# Review of a minibinder against Actinomycetospora chorismate mutase

The target was chorismate mutase from Actinomycetospora, and the sequence used may represent a single domain of the enzyme.

Target sequence: MSDELEVLRAELDGIDEALYALVRDRMRCIERVGAVKARAGTPVFQPGRAAEVERQAAARAREHGLDEGFLVRLADLLMAEAIRVEEAIVARGTGQAGVSNDGPANSPPT

Its binding site was largely helical and mixed nonpolar side chains with charged ones. The binder, a 74-residue miniprotein, faced it with helices 1 and 4.

Starting binder sequence: SIREQYMKYVAQELGLDSSKDYDTLVDLSRERVKNDEELRELLDKFVDALENSKNPEDYIKANEELVKQIQARQ

Here is the predicted structure of the unmutated complex.
């Protein structure tokens, strides 16, 4: 009985390790997106793209039998961290982030 | 949070310093549009959706409509 729970916990540990590796891979891609945005002058936050990502998370939740609120919150968390990293990269490429009041908002990559 | 980013974007469209915190940006935005009935109503709908709606479509659509009308006045 306790062995059954231990087996499931080991399975979860393996799933979590794969998940964390995918998060690492995602962040490596975000660094490249940030570099592109810095060179092109593209705003980090783009509300149209952010909305698309949120809508897709809701749709994927329905497809996979997951709670919609949960998967949208997960997507938002990933986008928030992406924005933090992209802002740092854009700031290094442009000297100082946020110097323009007319500047566009930060956005996750497409 | 992404909801804070939507608010920062609206503040930027209104010509405000978007580096302020969320509550300050809401207050400044309301003051900026207080004499424009349509923008005031759209901003109130947007802020309510940001704070209270569990459905992202509510604040996404409210954001789109509000930004459209802000830009129309520029």
């Amino acid at each position: 009985m306790s062995d059954e729970l231990e087996v499931l916990r080991a399975e979860l540990d393996g799933i979590d390790e794969a998940l964390y590796a995918l998060v690492r891979d995602r962040m490596r891609c975000i660094e490249r997106v940030g570099a592109v945005k810095a060179r092109a002058g593209t705003p980090v936050f783009q509300p149209g793209r952010a909305a698309e990502v949120e809508r897709q998370a809701a749709a994927r939740a329905r497809e996979h039998g997951l709670d919609e609120g949960f998967l949208v919150r997960l997507a938002d968390l990933l986008m928030a961290e992406a924005i933090r990293v992209e802002e740092a990269i854009v700031a290094r490429g442009t000297g100082q982030a946020g110097v323009s009041n007319d500047g566009p908002a930060n956005s996750p990559p497409t | 949070s992404i909801r804070e980013q939507y608010m920062k974007y609206v503040a930027q469209e209104l010509g405000l310093d978007s580096s302020k915190d969320y509550d300050t940006l809401v207050d400044l935005s309301r003051e900026r549009v207080k004499n424009d009935e349509e923008l005031r109503e759209l901003l109130d709908k947007f802020v309510d959706a940001l704070e209270n709606s569990k459905n992202p479509e509510d604040y996404i659509k409210a954001n789109e409509e509000l930004v459209k009308q802000i830009q129309a006045r520029q």

At the outset, binder helix 1 lay against target Phe45, Pro47, Met79 and Ile83, while helix 4 met target Ala51, Glu54, Arg55 and Val72. All structures and binding effects described here were computed, and none was measured. Each mutant was made from the baseline, meaning the best binder up to that point, and was compared with it.

1. Gln5Glu/Tyr6Arg changed two neighbours in helix 1. Gln5 had rested on target Phe45 and Ile83, while Tyr6 had touched target Phe45 and Pro47 and hydrogen-bonded to Glu54 and the Ala51 backbone. Once both mutations were in the sequence, predicted affinity was lower. No reliable bound arrangement emerged, so contacts could not explain the loss.

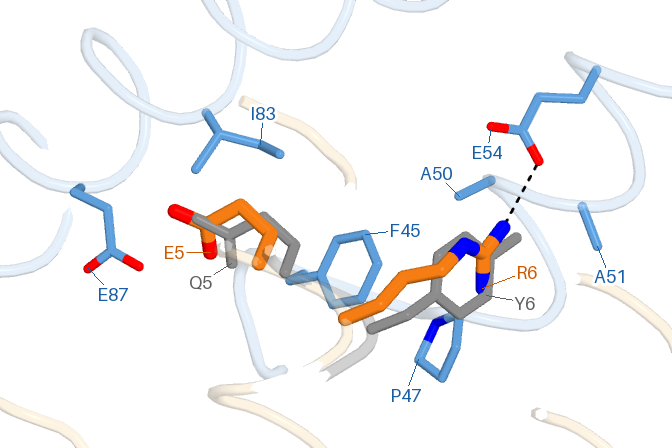
Gln5Glu/Tyr6Arg near target Phe45, Glu54 and Ile83, with old side chains in gray, new ones in orange and target residues in blue. Dashes in these pictures mark polar contacts in a single prediction; the text counts only contacts that most of the models share.

2. Tyr6Arg/Asn63Phe replaced the same tyrosine along with Asn63 of helix 4, which had only grazed target Pro47. This mutant's binding was predicted to be stronger than the baseline's, and both mutations were kept. Arg6 lay on target Phe45 and formed a salt bridge with Glu54, and Phe63 settled against target Pro47. The binder shifted, and its Tyr59 lost a hydrogen bond to target Glu54. Charge pairing and an aromatic ring against proline may both have helped.

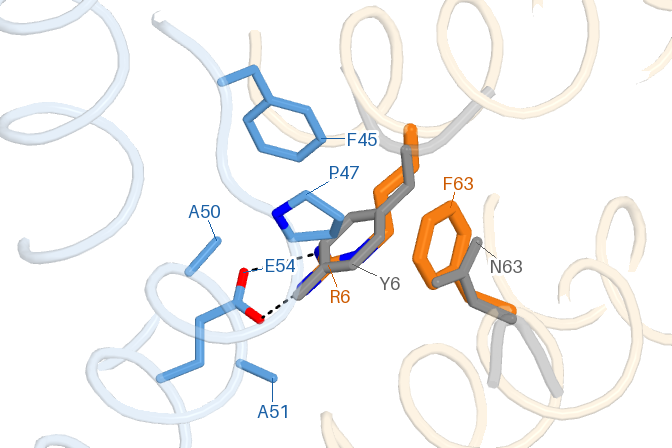
Tyr6Arg/Asn63Phe beside target Phe45, Pro47 and Glu54.

3. Gln5Tyr/Arg6Tyr put tyrosines where Gln5 had touched target Phe45 and Ile83 and Arg6 had paired with target Glu54. When modelled, the pair appeared to impair binding. Tyr5 kept the glutamine's partners, Tyr6 regained its hydrogen bonds, and binder Tyr59 bonded to target Glu54 again. That acid may prefer a positive partner to neutral ones, although Tyr5 could also have been responsible.

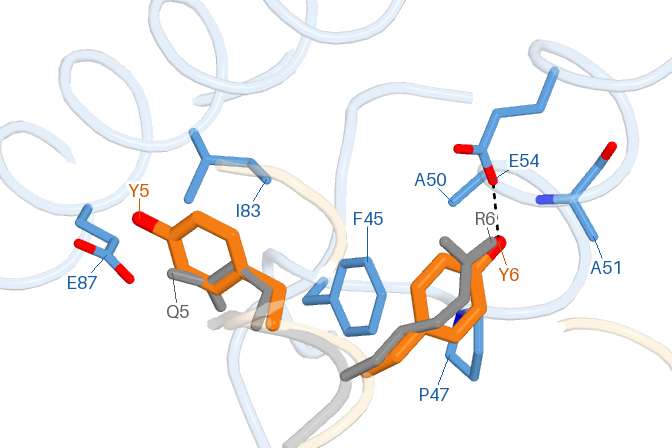
Gln5Tyr/Arg6Tyr with target Phe45, Ala51, Glu54 and Ile83.

4. Gln5Glu/Tyr59Arg altered the glutamine over target Phe45 and Ile83 and a helix 4 tyrosine that had brushed target Glu54, Val72 and Asp76. With these mutations, computed affinity rose, and the mutant became the baseline. Glu5 retained the packing but sat near the like charge of target Glu87, and Arg59 only skimmed target Val72 and Asp76, so the contacts did not explain the gain. Glu5 and Arg6 had fared worse together in the first mutant, which suggested that their value depended on the surrounding residues.

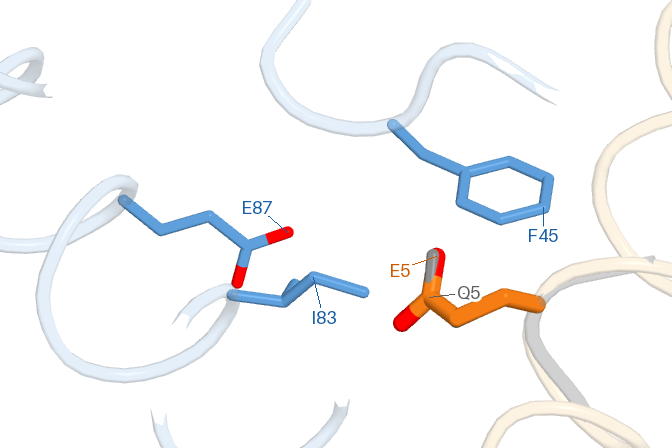
Gln5Glu among target Phe45, Ile83 and Glu87.

5. Pro56Ile/Glu57Trp/Ile60Asp/Phe63Leu rebuilt the face of helix 4. In order, the old residues had met target Val72, Arg55, both Ala51 and Arg55, and Pro47. With all four in place, predicted affinity was far lower, and the binder had no dependable placement. Losing a salt bridge and putting a charge at a packed position were plausible causes.

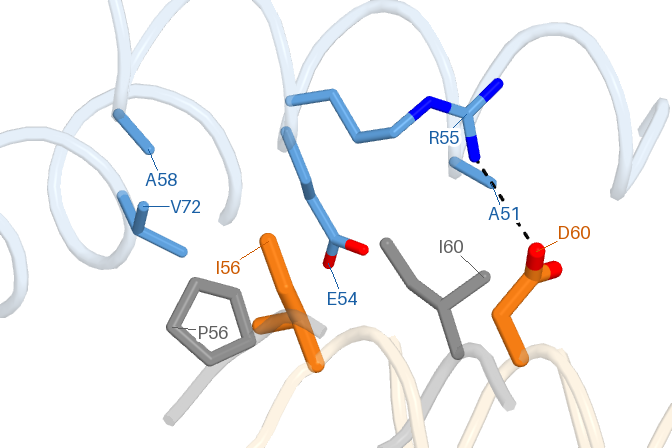
Pro56Ile and Ile60Asp near target Ala51, Arg55 and Val72.

6. Glu5Asp/Arg6Asp/Ile60Met/Glu64Thr changed two packing residues, Glu5 and Ile60, and the salt bridges from Arg6 to target Glu54 and from Glu64 to target Arg55. Binding was computed to be much weaker than the baseline's. The complex was too uncertain to read, but an aspartate facing target Glu54 could have turned attraction into repulsion.

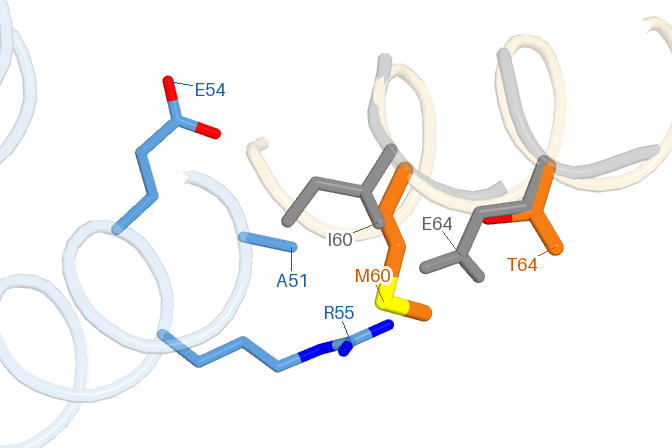
Ile60Met and Glu64Thr, laid onto the baseline's pose, with target Ala51, Glu54 and Arg55.

7. Glu5Trp/Arg59Ile/Phe63Val/Glu64Ala replaced the lightly engaged Arg59 and the binder's contacts from Glu5 to target Phe45 and Ile83, Phe63 to target Pro47, and Glu64 to target Arg55. In the model, the combination appeared to impair binding severely and gave no trustworthy pose. The smaller residues at 63 and 64 may have surrendered packing and charge pairing, though no mutation was isolated.

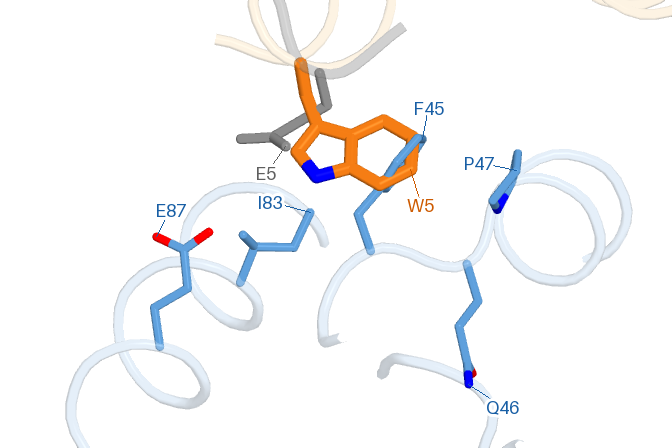
Glu5Trp, superimposed on the baseline's pose, near target Phe45, Pro47 and Ile83.

8. Ile60Asn/Phe63Val exchanged the helix 4 residues that had covered target Ala51, Arg55 and Pro47. With this pair, predicted affinity fell sharply, and the binder could not be placed with confidence. Asparagine is polar and valine has less reach than phenylalanine, so a loss of nonpolar coverage was a likely reason.

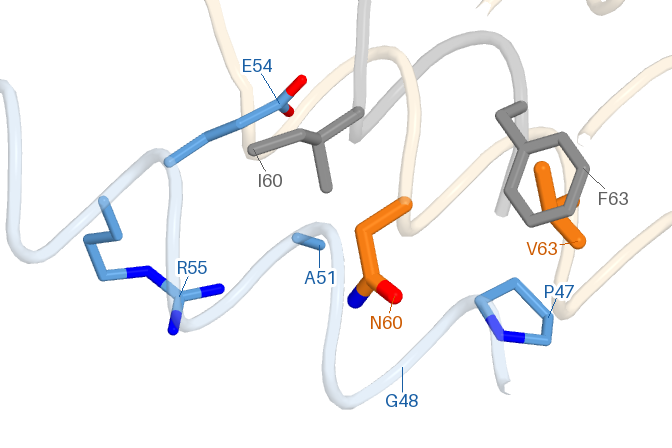
Ile60Asn/Phe63Val beside target Pro47, Ala51 and Arg55.

9. Glu5Asn/Arg6Tyr/Arg59Tyr/Phe63His restored two starting tyrosines, removing the salt bridge to target Glu54, and changed the residues lying on target Phe45, Ile83 and Pro47. Once these were introduced, modelled affinity was far lower. Both tyrosines hydrogen-bonded to target Glu54 and His63 stayed on target Pro47, but Asn5 did not reach target Ile83. As in the third mutant, added hydrogen bonds seemed not to repay what was given up.

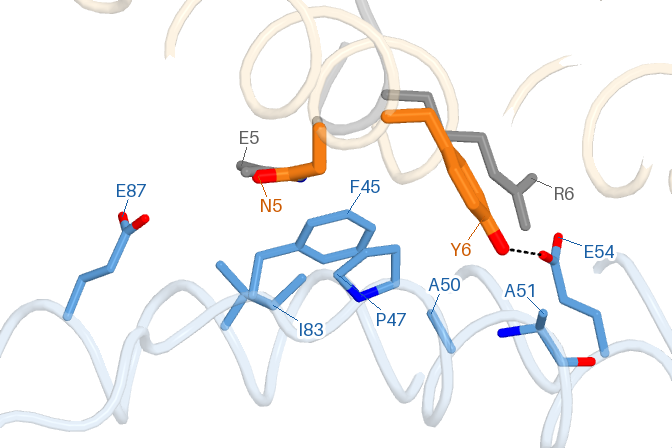
Glu5Asn and Arg6Tyr with target Phe45, Glu54 and Ile83.

10. Glu5Asp/Arg30Lys shortened the acid on target Phe45 and Ile83 and swapped a helix 2 residue that had no lasting target contact. This mutant's predicted binding was weaker than the baseline's. Asp5 still touched target Phe45 and remained near Glu87 but lost Ile83, while Lys30 stayed out of the interface. Reach at position 5 probably mattered, since the charge was unchanged.

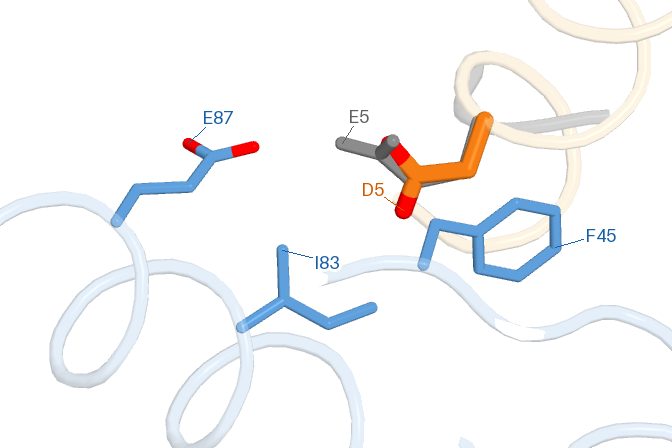
Glu5Asp near target Phe45, Ile83 and Glu87.

11. Ile2Lys/Glu64Trp replaced a helix 1 isoleucine seated on target Asp76 and Met79 and a glutamate paired with target Arg55. As modelled, the pair appeared to weaken binding greatly, leaving no well-defined complex. A charge beside the target's methionine, the missing salt bridge, or both could have accounted for this.

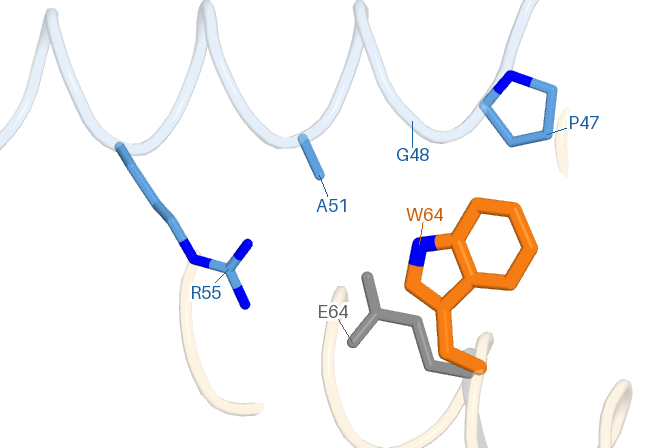
Glu64Trp, laid onto the baseline's pose, near target Pro47, Ala51 and Arg55.

12. Ile2Glu/Glu57Arg changed the same isoleucine and the binder's other salt bridge to target Arg55. With these mutations, computed affinity dropped steeply. No credible pose was found, but each may have brought like charges together, Glu2 with target Asp76 and Arg57 with target Arg55.

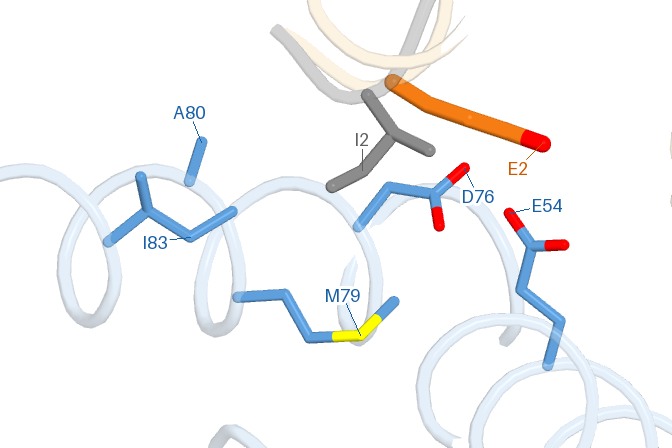
Ile2Glu, superimposed on the baseline's pose, with target Asp76, Met79 and Ala80.

13. Ile2Met/Phe63Ile made nonpolar substitutions at the residues touching target Asp76, Met79 and Pro47. Once both were present, predicted affinity was much lower. Met2 additionally reached target Phe45, Ala80 and Ile83, and Ile63 stayed on target Pro47. The binder shifted, gaining a salt bridge from Arg59 to target Glu54, while its Ile60 and Glu64 lost their hold on target Arg55. That loss may have outweighed the new contacts.

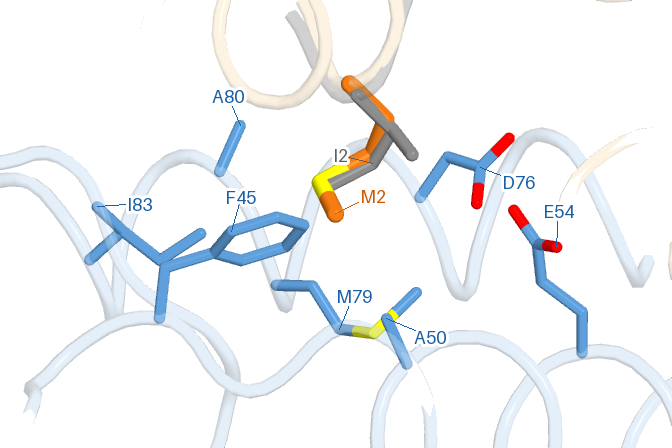
Ile2Met among target Phe45, Asp76, Met79, Ala80 and Ile83.

14. Glu5Val/Ile60Glu removed the acid over target Phe45 and Ile83 and added one where isoleucine had met target Ala51 and Arg55. Binding was predicted to be far weaker than the baseline's, with no reliable geometry. Glutamate may have been poorly suited to a packed position near target Glu54, although Val5 could have contributed.

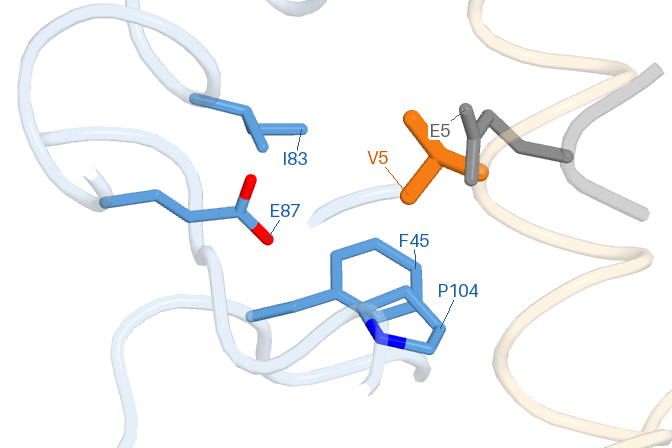
Glu5Val beside target Phe45, Ile83 and Glu87.

15. Ser1Met/Glu64Asp changed the binder's first residue, which had grazed target Ala80, and shortened an acid paired with target Arg55. The modelled mutations appeared to reduce binding. Met1 remained marginal and Asp64 made no steady contact, though Arg59 gained a salt bridge to target Glu54. Aspartate was probably too short to hold target Arg55.

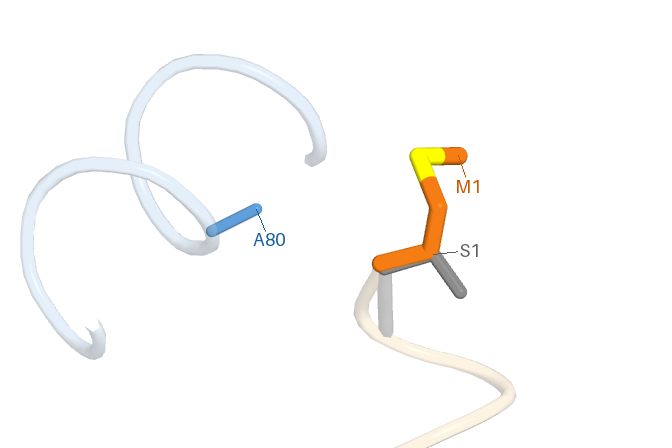
Ser1Met next to target Ala80.

16. Asp23Lys/Phe46Ala/Pro56Ala/Lys61Gln spanned helices 2 to 4. Of the old residues, only Pro56 had made a steady contact, with target Val72. With this set, predicted affinity rose, and all four were kept. Ala56 still lay on target Val72, Gln61 brushed target Arg55, and the other two stayed out of the interface. The contacts offered no clear explanation, and an effect on the binder's own fold was possible.

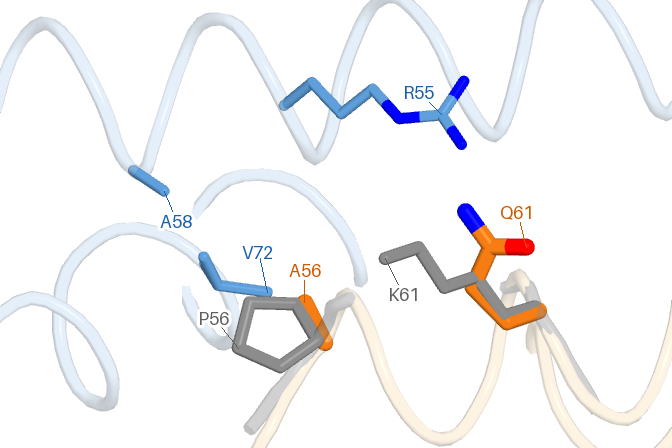
Pro56Ala and Lys61Gln near target Arg55, Ala58 and Val72.

That last mutant was the best design overall, with a confidently modelled interface and far better predicted binding than the starting binder. It carried Gln5Glu/Tyr6Arg/Asp23Lys/Phe46Ala/Pro56Ala/Tyr59Arg/Lys61Gln/Asn63Phe.

Final binder sequence: SIREERMKYVAQELGLDSSKDYKTLVDLSRERVKNDEELRELLDKAVDALENSKNAEDRIQAFEELVKQIQARQ

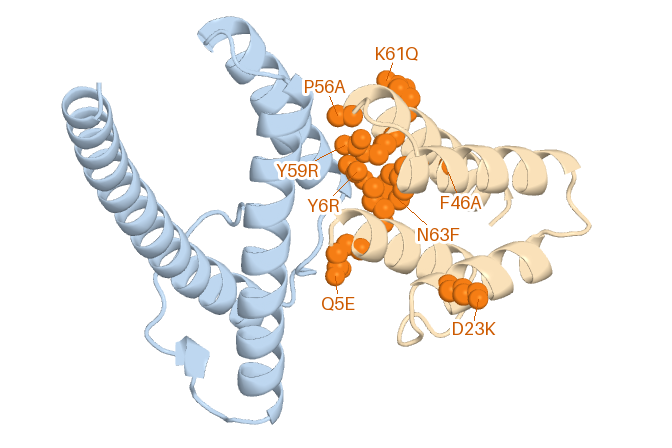
The final complex, with the target in pale blue, the binder in pale orange and side chains that differ from the start as orange spheres.

On binder helix 1, the predictions favored isoleucine at 2 against target Asp76 and Met79, a side chain at 5 long enough to span target Phe45 and Ile83, as glutamate was, and arginine at 6 to pair with target Glu54. Binder Tyr9 covered target Phe45 and Pro47 but was never varied. On helix 4, they favored a small residue at 56 against target Val72, phenylalanine at 63 on target Pro47, and isoleucine at 60 on target Ala51 and Arg55, flanked by glutamates at 57 and 64 that paired with that arginine.

The predictions disfavored mutants with a charge at 2, a polar residue at 60, a smaller residue at 63, a shorter acid at 5 or 64, or a broken salt bridge to target Arg55, even when contacts were gained elsewhere. Because every mutant combined several mutations, these preferences for individual positions remained inferences.